Side-chain swaps in a minibinder against a bacterial amidohydrolase-related protein

The target was an amidohydrolase-related domain-containing protein from bacteria.

Target sequence: MKIDCSNTLPEFIIEGFSNPGPENEGYLKVFGPRWAEMVGWTKQEFFDKVEHNKIDKVVNEIMIEMEKQFSMENFIKQLDEAGIAYHAIHNMDYGRNGDEEPADHDYVASILAKYPDKFFGFAGFNPHKGVKSLKVVRKALTEQGYKAVVLPPYEHGVPANDRRYYPLYALCEELDIPIWIHTSINYFKDTSLYIDHPSNLEQPLTDFKNLKIIAGHGGWPWVNDMVGMLLKYENLYVDTSAFRPKYVAEKNTGWDMYMYYADNMLQNKILFATDWLTMGLPISEVIKEVEAWPLRDSVRSKYYWENANKLFKLNLE

Starting minibinder sequence: MTDEEFEEFIEIFKKKYGTSALDRLYELIIKVAVEARRKGKGDKISFKELIEKAIEKFEKEEKK

Folding the sequences together gives this model.
Amino acid sequence: MKIDCSNTLPEFIIEGFSNPGPENEGYLKVFGPRWAEMVGWTKQEFFDKVEHNKIDKVVNEIMIEMEKQFSMENFIKQLDEAGIAYHAIHNMDYGRNGDEEPADHDYVASILAKYPDKFFGFAGFNPHKGVKSLKVVRKALTEQGYKAVVLPPYEHGVPANDRRYYPLYALCEELDIPIWIHTSINYFKDTSLYIDHPSNLEQPLTDFKNLKIIAGHGGWPWVNDMVGMLLKYENLYVDTSAFRPKYVAEKNTGWDMYMYYADNMLQNKILFATDWLTMGLPISEVIKEVEAWPLRDSVRSKYYWENANKLFKLNLE
Amino acid sequence: MTDEEFEEFIEIFKKKYGTSALDRLYELIIKVAVEARRKGKGDKISFKELIEKAIEKFEKEEKK
């Protein structure tokens, strides 16, 4: 059994990259070739099309084809076949202006209610929306069945140690709700690479000792710094979502110290998480690559589901 | 603090000071949260105390 701690609904990925803003062009370049393969193109066909067309239009073509192929019934079947007991729905609240369309917490709540044994929700907070966002998140957590909060500092232009997040940190600490924070390379235009650096987590971790923080995406390309943080701070957790498990396990890819400690010192802090659709790799292939990780059976069980089950209070077995 | 209590505090605040005052209230919530952590007040200030103190600070500003 497995709990996928970093993911969302396929329709959110498809919709988000159908008409992306120019700030997301870096993401199209990184993931576009893999998305092309998912709809039956070759990578070469993708590159050929981009030579003659704008990349956002090429990706839009791919997303239209993905939408035609998507069905919730088939998706749930894939989750069952993969042994995914719970699939995360990260309901991120985007934007820097404070007037962008908010994340639809009521819609996701209806999905959580319809499929209570397949999904668990992460509420989206946006510091630029202030009290309004704080109210929405509190309701999501206390009334709508959400189990966590998700923050994308690069989307907000606000690093995790910025005090504009502190009201949320206080709320989540009191409610004993973990926060997933994007903590890795971002490909966002006109945004600092270092806005998502692992060191930005230190002040929140020390100021809110009972707040559980998940460093999303493993801190790459600063994995050594992330491992240092994980060894030092009891309330820090990590996943490696959006990075191919094959390369996480491969030596000299920048993940050596993560893999070195995963089976011992970090065994209670590592969380299975895929972002399989964003990454452009089918769920079965992601799991196949994870099965090759050099983990003892007891640690593999913790990684796959036991750590997440405890952290999110999912009450499995 | 219950969701009903939080909603009530915010609705009363909006009615008294207008929706535009919510941005200033959020700034004051931030200030109280930061101040509580710097003073080392045991484990933490409650979320209810945080909101109440922020509203008190806002009301003090309005009297001037």
């Amino acid at each position: 059994m497995k709990i996928d701690c970093s993911n969302t609904l396929p329709e959110f990925i498809i919709e988000g990259f159908s008409n992306p803003g120019p700030e997301n062009e870096g993401y199209l370049k990184v993931f576009g070739p893999r998305w092309a393969e998912m709809v039956g193109w070759t990578k070469q066909e993708f590159f050929d099309k981009v030579e003659h067309n704008k990349i956002d239009k090429v990706v839009n073509e791919i997303m239209i084809e993905m939408e035609k192929q998507f069905s919730m019934e088939n998706f749930i079947k894939q989750l069952d076949e993969a042994g995914i007991a719970y699939h995360a729905i990260h309901n991120m609240d985007y934007g820097r202006n404070g007037d962008e369309e908010p994340a639809d917490h009521d819609y996701v709540a209806s999905i959580l209610a319809k499929y209570p044994d397949k999904f668990f929700g992460f509420a989206g907070f946006n510091p630029h929306k202030g009290v309004k966002s704080l109210k929405v998140v509190r309701k999501a957590l206390t009334e709508q069945g959400y189990k966590a909060v998700v923050l994308p500092p690069y989307e907000h232009g606000v690093p995790a140690n910025d005090r504009r997040y502190y009201p949320l940190y206080a709320l989540c600490e009191e409610l004993d709700i973990p926060i997933w924070i994007h903590t890795s390379i971002n490909y966002f235009k006109d945004t600092s690479l270092y806005i998502d650096h692992p060191s930005n987590l230190e002040q929140p971790l020390t100021d809110f000792k009972n707040l559980k923080i998940i460093a999303g995406h493993g801190g790459w390309p600063w994995v050594n710094d992330m491992v240092g943080m994980l060894l030092k701070y009891e309330n820090l957790y990590v996943d490696t979502s959006a990075f191919r498990p094959k390369y996480v396990a491969e030596k000299n890819t920048g993940w050596d110290m993560y893999m070195y400690y995963a089976d011992n010192m970090l065994q209670n802090k590592i969380l299975f998480a895929t972002d399989w659709l964003t990454m452009g790799l089918p769920i079965s292939e992601v799991i196949k690559e994870v099965e090759a990780w050099p983990l003892r059976d007891s640690v593999r069980s913790k990684y796959y589901w036991e750590n997440a089950n405890k952290l999110f209070k999912l009450n499995l077995e | 603090m219950t969701d009903e209590e939080f909603e009530e505090f915010i609705e009363i605040f909006k009615k008294k000071y207008g929706t535009s005052a919510l941005d200033r209230l959020y700034e004051l919530i931030i200030k109280v949260a930061v101040e509580a952590r710097r003073k080392g007040k045991g484990d933490k200030i409650s979320f209810k105390e945080l909101i109440e103190k922020a509203i008190e600070k806002f009301e003090k500003e309005e009297k001037k």

All structures and effects on binding described here were computed, and none was tested by experiment.

Trial 1 made the swap A33V in the binder's second helix, and the variant was predicted to bind more tightly than the start. Alanine had only grazed the target's Y166, whereas valine nestled against Y166, A170 and F208. Its extra methyl groups probably filled space over this hydrophobic patch. The variant became the running best.

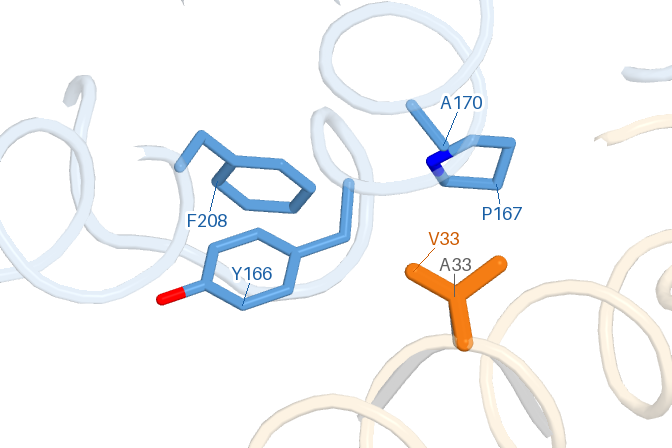
A33V beside target Y166, P167, A170 and F208, with the old side chain gray, the new one orange and target residues blue. Throughout, dashed lines are the polar contacts of just the one model drawn; the text counts only contacts that most of the models share.

Trial 2 combined D3N, I30A, D43Q and S46T for a predicted gain. In the first helix, D3 had put a negative charge beside the target's E143. Neutral asparagine instead hydrogen-bonded to target R138, T142 and E143, plausibly turning repulsion into attraction. A30 kept target R163 and P167 but let go of R164, while the binder's loop positions 43 and 46 had little contact before or after. No swap could be credited alone, and all four were carried forward.

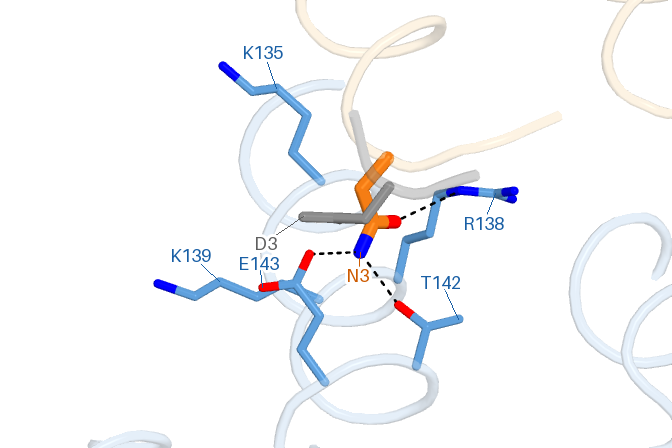
D3N with target K135, R138, K139, T142 and E143.

Trial 3 introduced M1R, N3Y, E7A and L50Y, and predicted affinity was lower. Y3 rested on target K139 and E143 without asparagine's hydrogen bonds. R1 lost the backbone hydrogen bond to target R138, and A7 lost the salt bridge to target K135. New contacts, including Y50 against target A170, apparently did not compensate. The running best was unchanged.

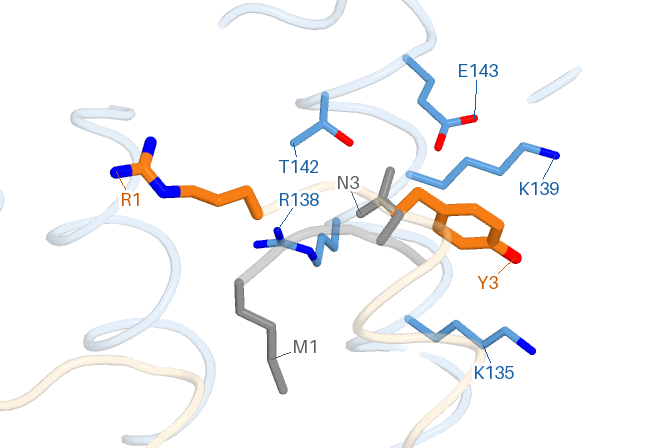
N3Y and M1R with target K135, R138, K139, T142 and E143.

In trial 4, the variant with T19E, K31E, R37F and I45M outperformed the running best in silico. F37 gave up arginine's salt bridge with target E173 and lay against A170, D207 and F208, extending the binder's nonpolar surface beside V33. E19 formed a new salt bridge with target K132, while E31 and M45 only brushed the target. The binder's Q43 also gained a hydrogen bond to target E173. Both hydrophobic burial and charge pairing may have helped, and all four swaps entered the running best.

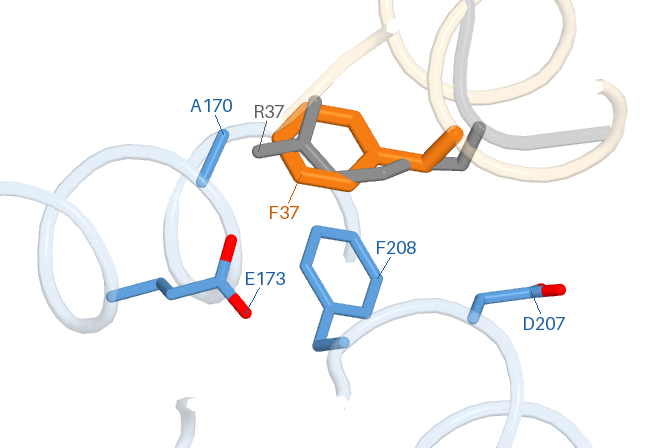
R37F with target A170, E173, D207 and F208.

Trial 5 tested E7D alone and left predicted affinity essentially unchanged. The shorter aspartate stayed against target K135 and formed a salt bridge with it, while the binder's N3 lost touch with target K139. Surface ion pairs compete with water, which may explain why this one added so little. The swap was not kept.

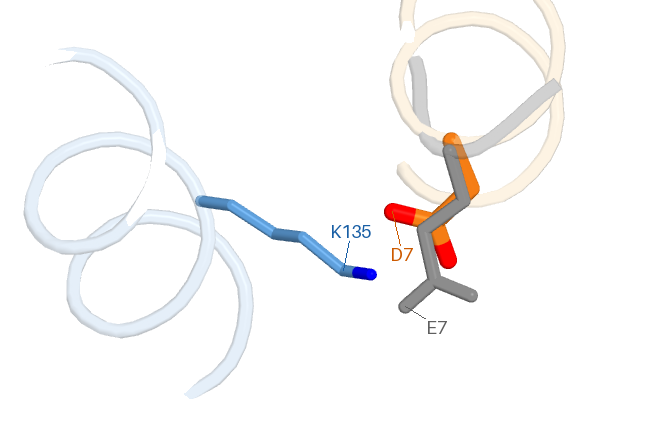
E7D beside target K135.

Trial 6 brought together N3E, E7D, Y26L and Q43E, with a large predicted loss. The binder's Y26 had sat among target F125, G130, V131, L134, R164 and P167, hydrogen-bonding to the backbone of R164. Leucine reached only G130 and V131. Meanwhile, E3 and E43 placed negative charges near the target's E143 and E173, respectively. Both the partly emptied pocket and the repulsion were likely costs, and the variant was dropped.

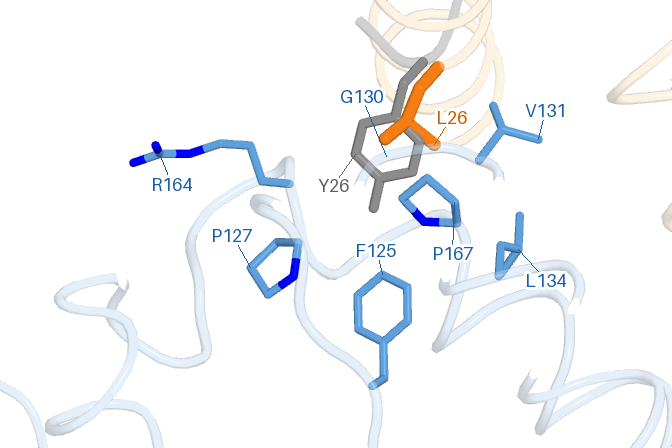
Y26L with target F125, P127, G130, V131, L134, R164 and P167.

The swaps of trial 7, M1V, T2F, E7R and Y26V, were predicted to diminish binding greatly. V26 retained only target G130 and V131 from tyrosine's surroundings, and V1 lost the backbone hydrogen bond to target R138. F2 met that arginine and R7 paired with target E143, but these additions seemingly could not replace a well-seated aromatic ring. None was kept.

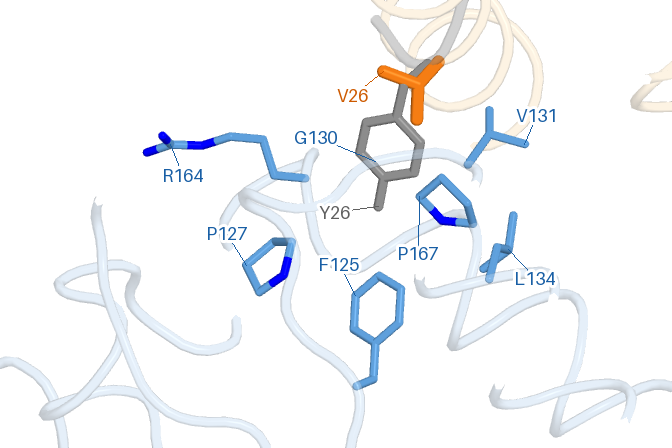
Y26V with target F125, P127, G130, V131, L134, R164 and P167.

Trial 8 carried E4D, E7I, R38Y and Q43V, and it underperformed severely in silico. The variant could not be placed reliably on the target, so its contacts were unknown. In the running best, which stood, R38 had hydrogen-bonded to target Y166 and formed a salt bridge with D207, and Q43 had hydrogen-bonded to target E173 and the D207 backbone. Disruption of this polar network was one possible cause.

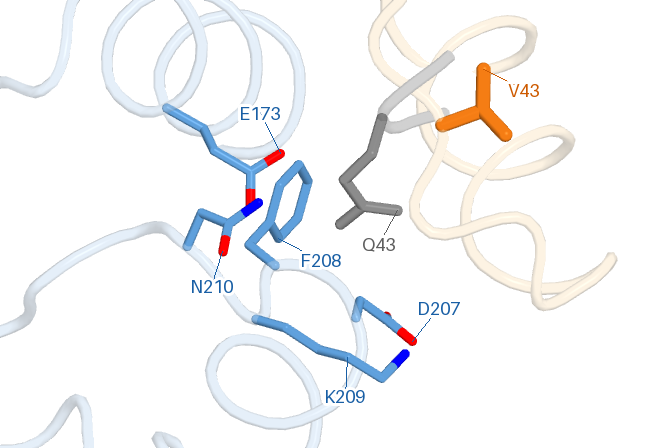
Q43V, overlaid on the earlier design's pose, with target E173, D207, F208, K209 and N210.

With F6L, E19I, Y26M and V33I, the trial 9 variant was predicted to bind far more weakly. Flexible M26 reached target G130, V131 and P167 but lacked tyrosine's hydrogen bond and its other contacts. L6 traded target L134 for R138, and I19 could not pair with target K132. I33 added a contact with target P167, though any benefit was hidden in the combination. The swaps were discarded.

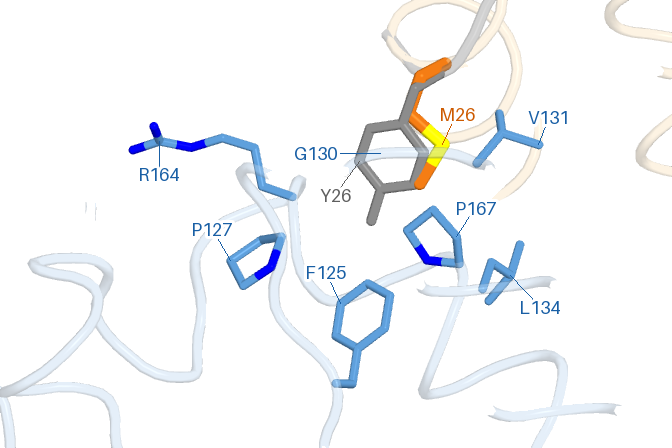
Y26M with target F125, P127, G130, V131, L134, R164 and P167.

Trial 10 tried N3F, E4D, Y26F and I29A, giving a predicted loss. F26 preserved most of the ring's contacts but, lacking a hydroxyl, lost the hydrogen bond to the target's R164 backbone. F3 gave up asparagine's bonds to target T142 and E143, A29 scarcely reached target P167, and D4 remained close to the like charge of target E143. The cost may have been spread over several positions, and the running best held.

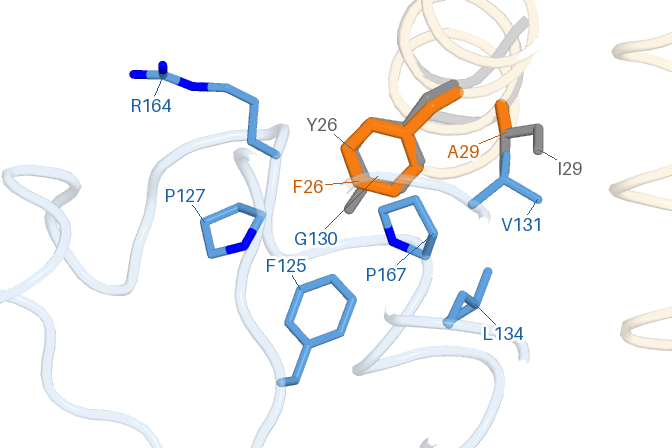
Y26F and I29A with target F125, P127, G130, V131, L134, R164 and P167.

Trial 11, I12A, made no appreciable difference to predicted binding. Neither side chain at this first-helix position had lasting contact with the target, which probably explained the tolerance. Isoleucine was retained.

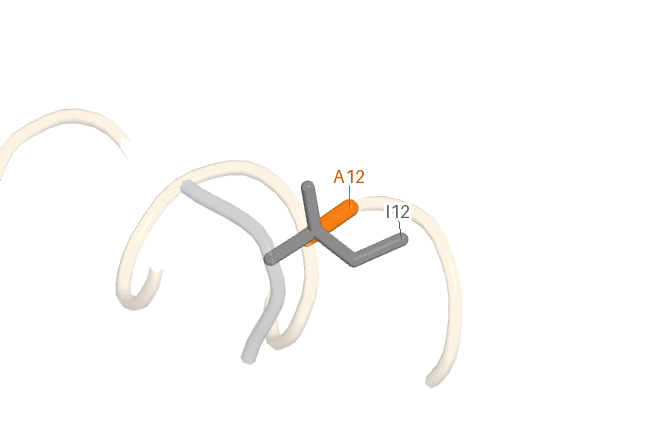
I12A, with no target residue close enough to draw.

Trial 12 made the swaps L25F, A30L, E31D and F47L, and predicted affinity was much lower. F47, in the binder's third helix, had covered target L134, A170 and L171, of which leucine kept only L171. The binder's Y26, though unchanged, also lost contact with target F125, L134 and R164. L30 reached target R164 and D31 paired with target R163, while F25 stayed clear of the interface. Loosening of the hydrophobic center seemed the likeliest explanation, and the variant was set aside.

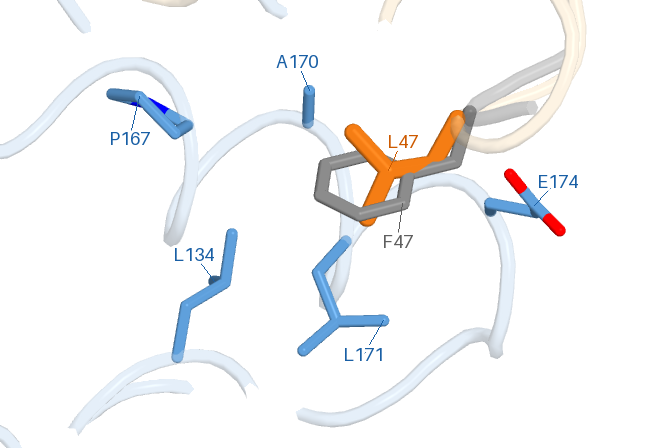
F47L with target L134, P167, A170, L171 and E174.

In trial 13, S20E performed about as well as the running best in silico. Neither serine nor glutamate at this second-helix position engaged the target, so the added charge presumably had little to attract or repel. It was not adopted.

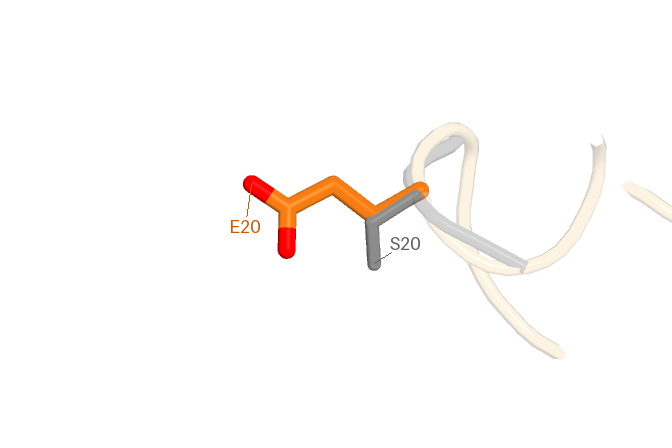
S20E, with no target residue near enough to be shown.

Trial 14 combined E7R, L22H, Y26F and A30V and produced a large predicted loss. F26 held only target G130, V131 and P167, without the backbone hydrogen bond. H22 and V30 made much the same contacts as their predecessors, and R7 left target K135 for E143. Elsewhere, binder F6 lost target L134 and binder V33 lost target F208, suggesting a looser fit overall. The same phenylalanine had kept more contacts in trial 10, so its fit appeared to depend on the accompanying swaps. Nothing was carried forward.

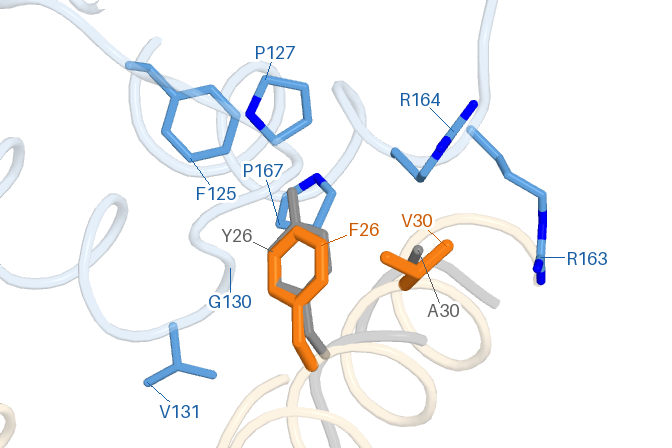
Y26F and A30V with target F125, P127, G130, V131, R163, R164 and P167.

Together, F6Y, L25P, R38V and L50F in trial 15 were predicted to diminish binding sharply. No trustworthy bound arrangement emerged, leaving only chemical inference. Proline could have distorted the second helix, valine could not reproduce R38's polar bonds to target Y166 and D207, and Y6 added a hydroxyl to a ring that had lain against target L134. The running best stayed in place.

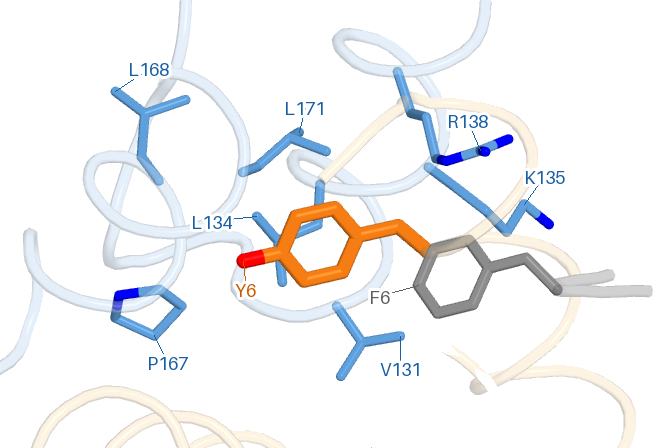
F6Y, overlaid on the earlier design's pose, with target V131, L134, K135, R138, P167, L168 and L171.

Trial 16 tested L22W, and predicted affinity stayed about level. Tryptophan settled against target V131 and K132, which leucine had only skimmed. However, binder Y26 lost contact with target R164, binder A30 with target R163, and binder N3 with target K139. The gains and losses may have canceled, and leucine was kept.

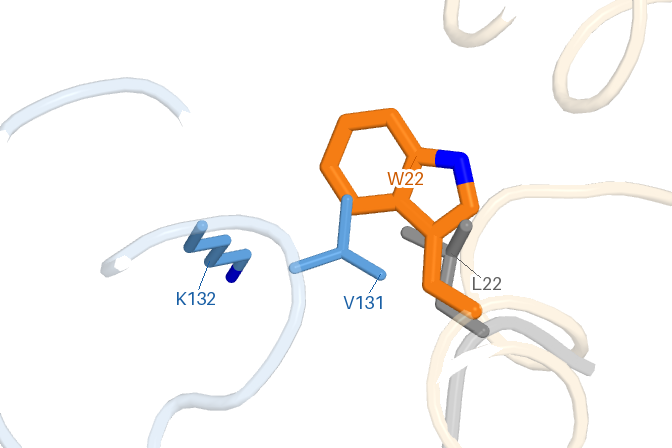
L22W beside target V131 and K132.

Trial 17 introduced F6Y, E7Q, L25V and A30L, and the variant was predicted to bind much more weakly. Its position on the target was too uncertain for contacts to explain why. Previously, F6 had rested on target L134 and K135, and A30 on target R163 and P167, so larger side chains might have crowded these spots. F6Y and A30L had each appeared in another large predicted loss, but neither was tested alone. The variant was not kept.

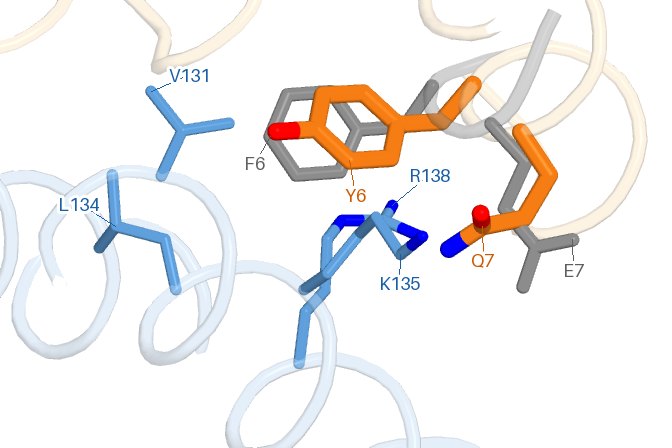
F6Y and E7Q, overlaid on the earlier design's pose, with target V131, L134, K135 and R138.

The best design overall came from trial 4 and carried D3N, T19E, I30A, K31E, A33V, R37F, D43Q, I45M and S46T. It was predicted to bind far more tightly than the start, and its interface was modeled with confidence.

Final sequence: MTNEEFEEFIEIFKKKYGESALDRLYELIAEVVVEAFRKGKGQKMTFKELIEKAIEKFEKEEKK

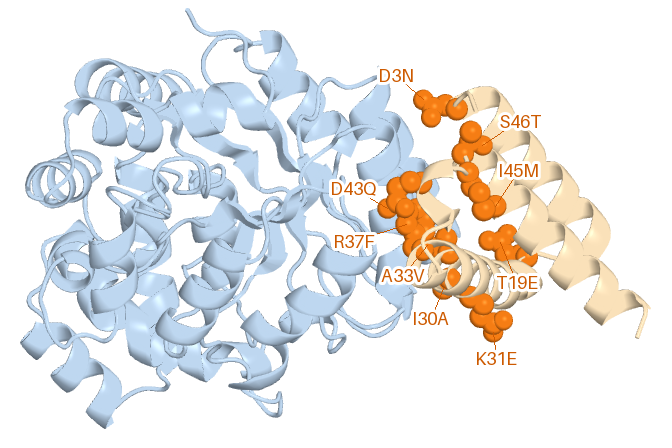
The final complex, with the target pale blue, the binder pale orange and side chains that differ from the start as orange spheres.

The predictions favored a hydrophobic center built around the binder's second helix. Tyrosine at position 26 supplied both a ring for the pocket lined by target F125, V131, L134 and P167 and a hydrogen bond to the R164 backbone. Every variant that replaced it underperformed, although always alongside other swaps. Valine at binder position 33, the only swap to give a predicted gain on its own, joined phenylalanine at 37 over the target's Y166, A170 and F208 patch. Phenylalanines at binder positions 6 and 47 flanked target L134, while binder I29 and a small A30 covered target P167.

Around that center, the predictions favored matched polar groups: neutral amides at binder positions 3 and 43 near the target's acidic E143 and E173, glutamate at 19 facing target K132, and arginine at 38 facing target D207. With the caution due to swaps made in groups, they argued against acids at binder positions 3 and 43, replacing the aromatic residues at 6, 26 and 47, removing R38, and putting proline in the second helix. An added contact at position 7 or 22, or a swap away from the interface at 12 or 20, brought no clear predicted gain.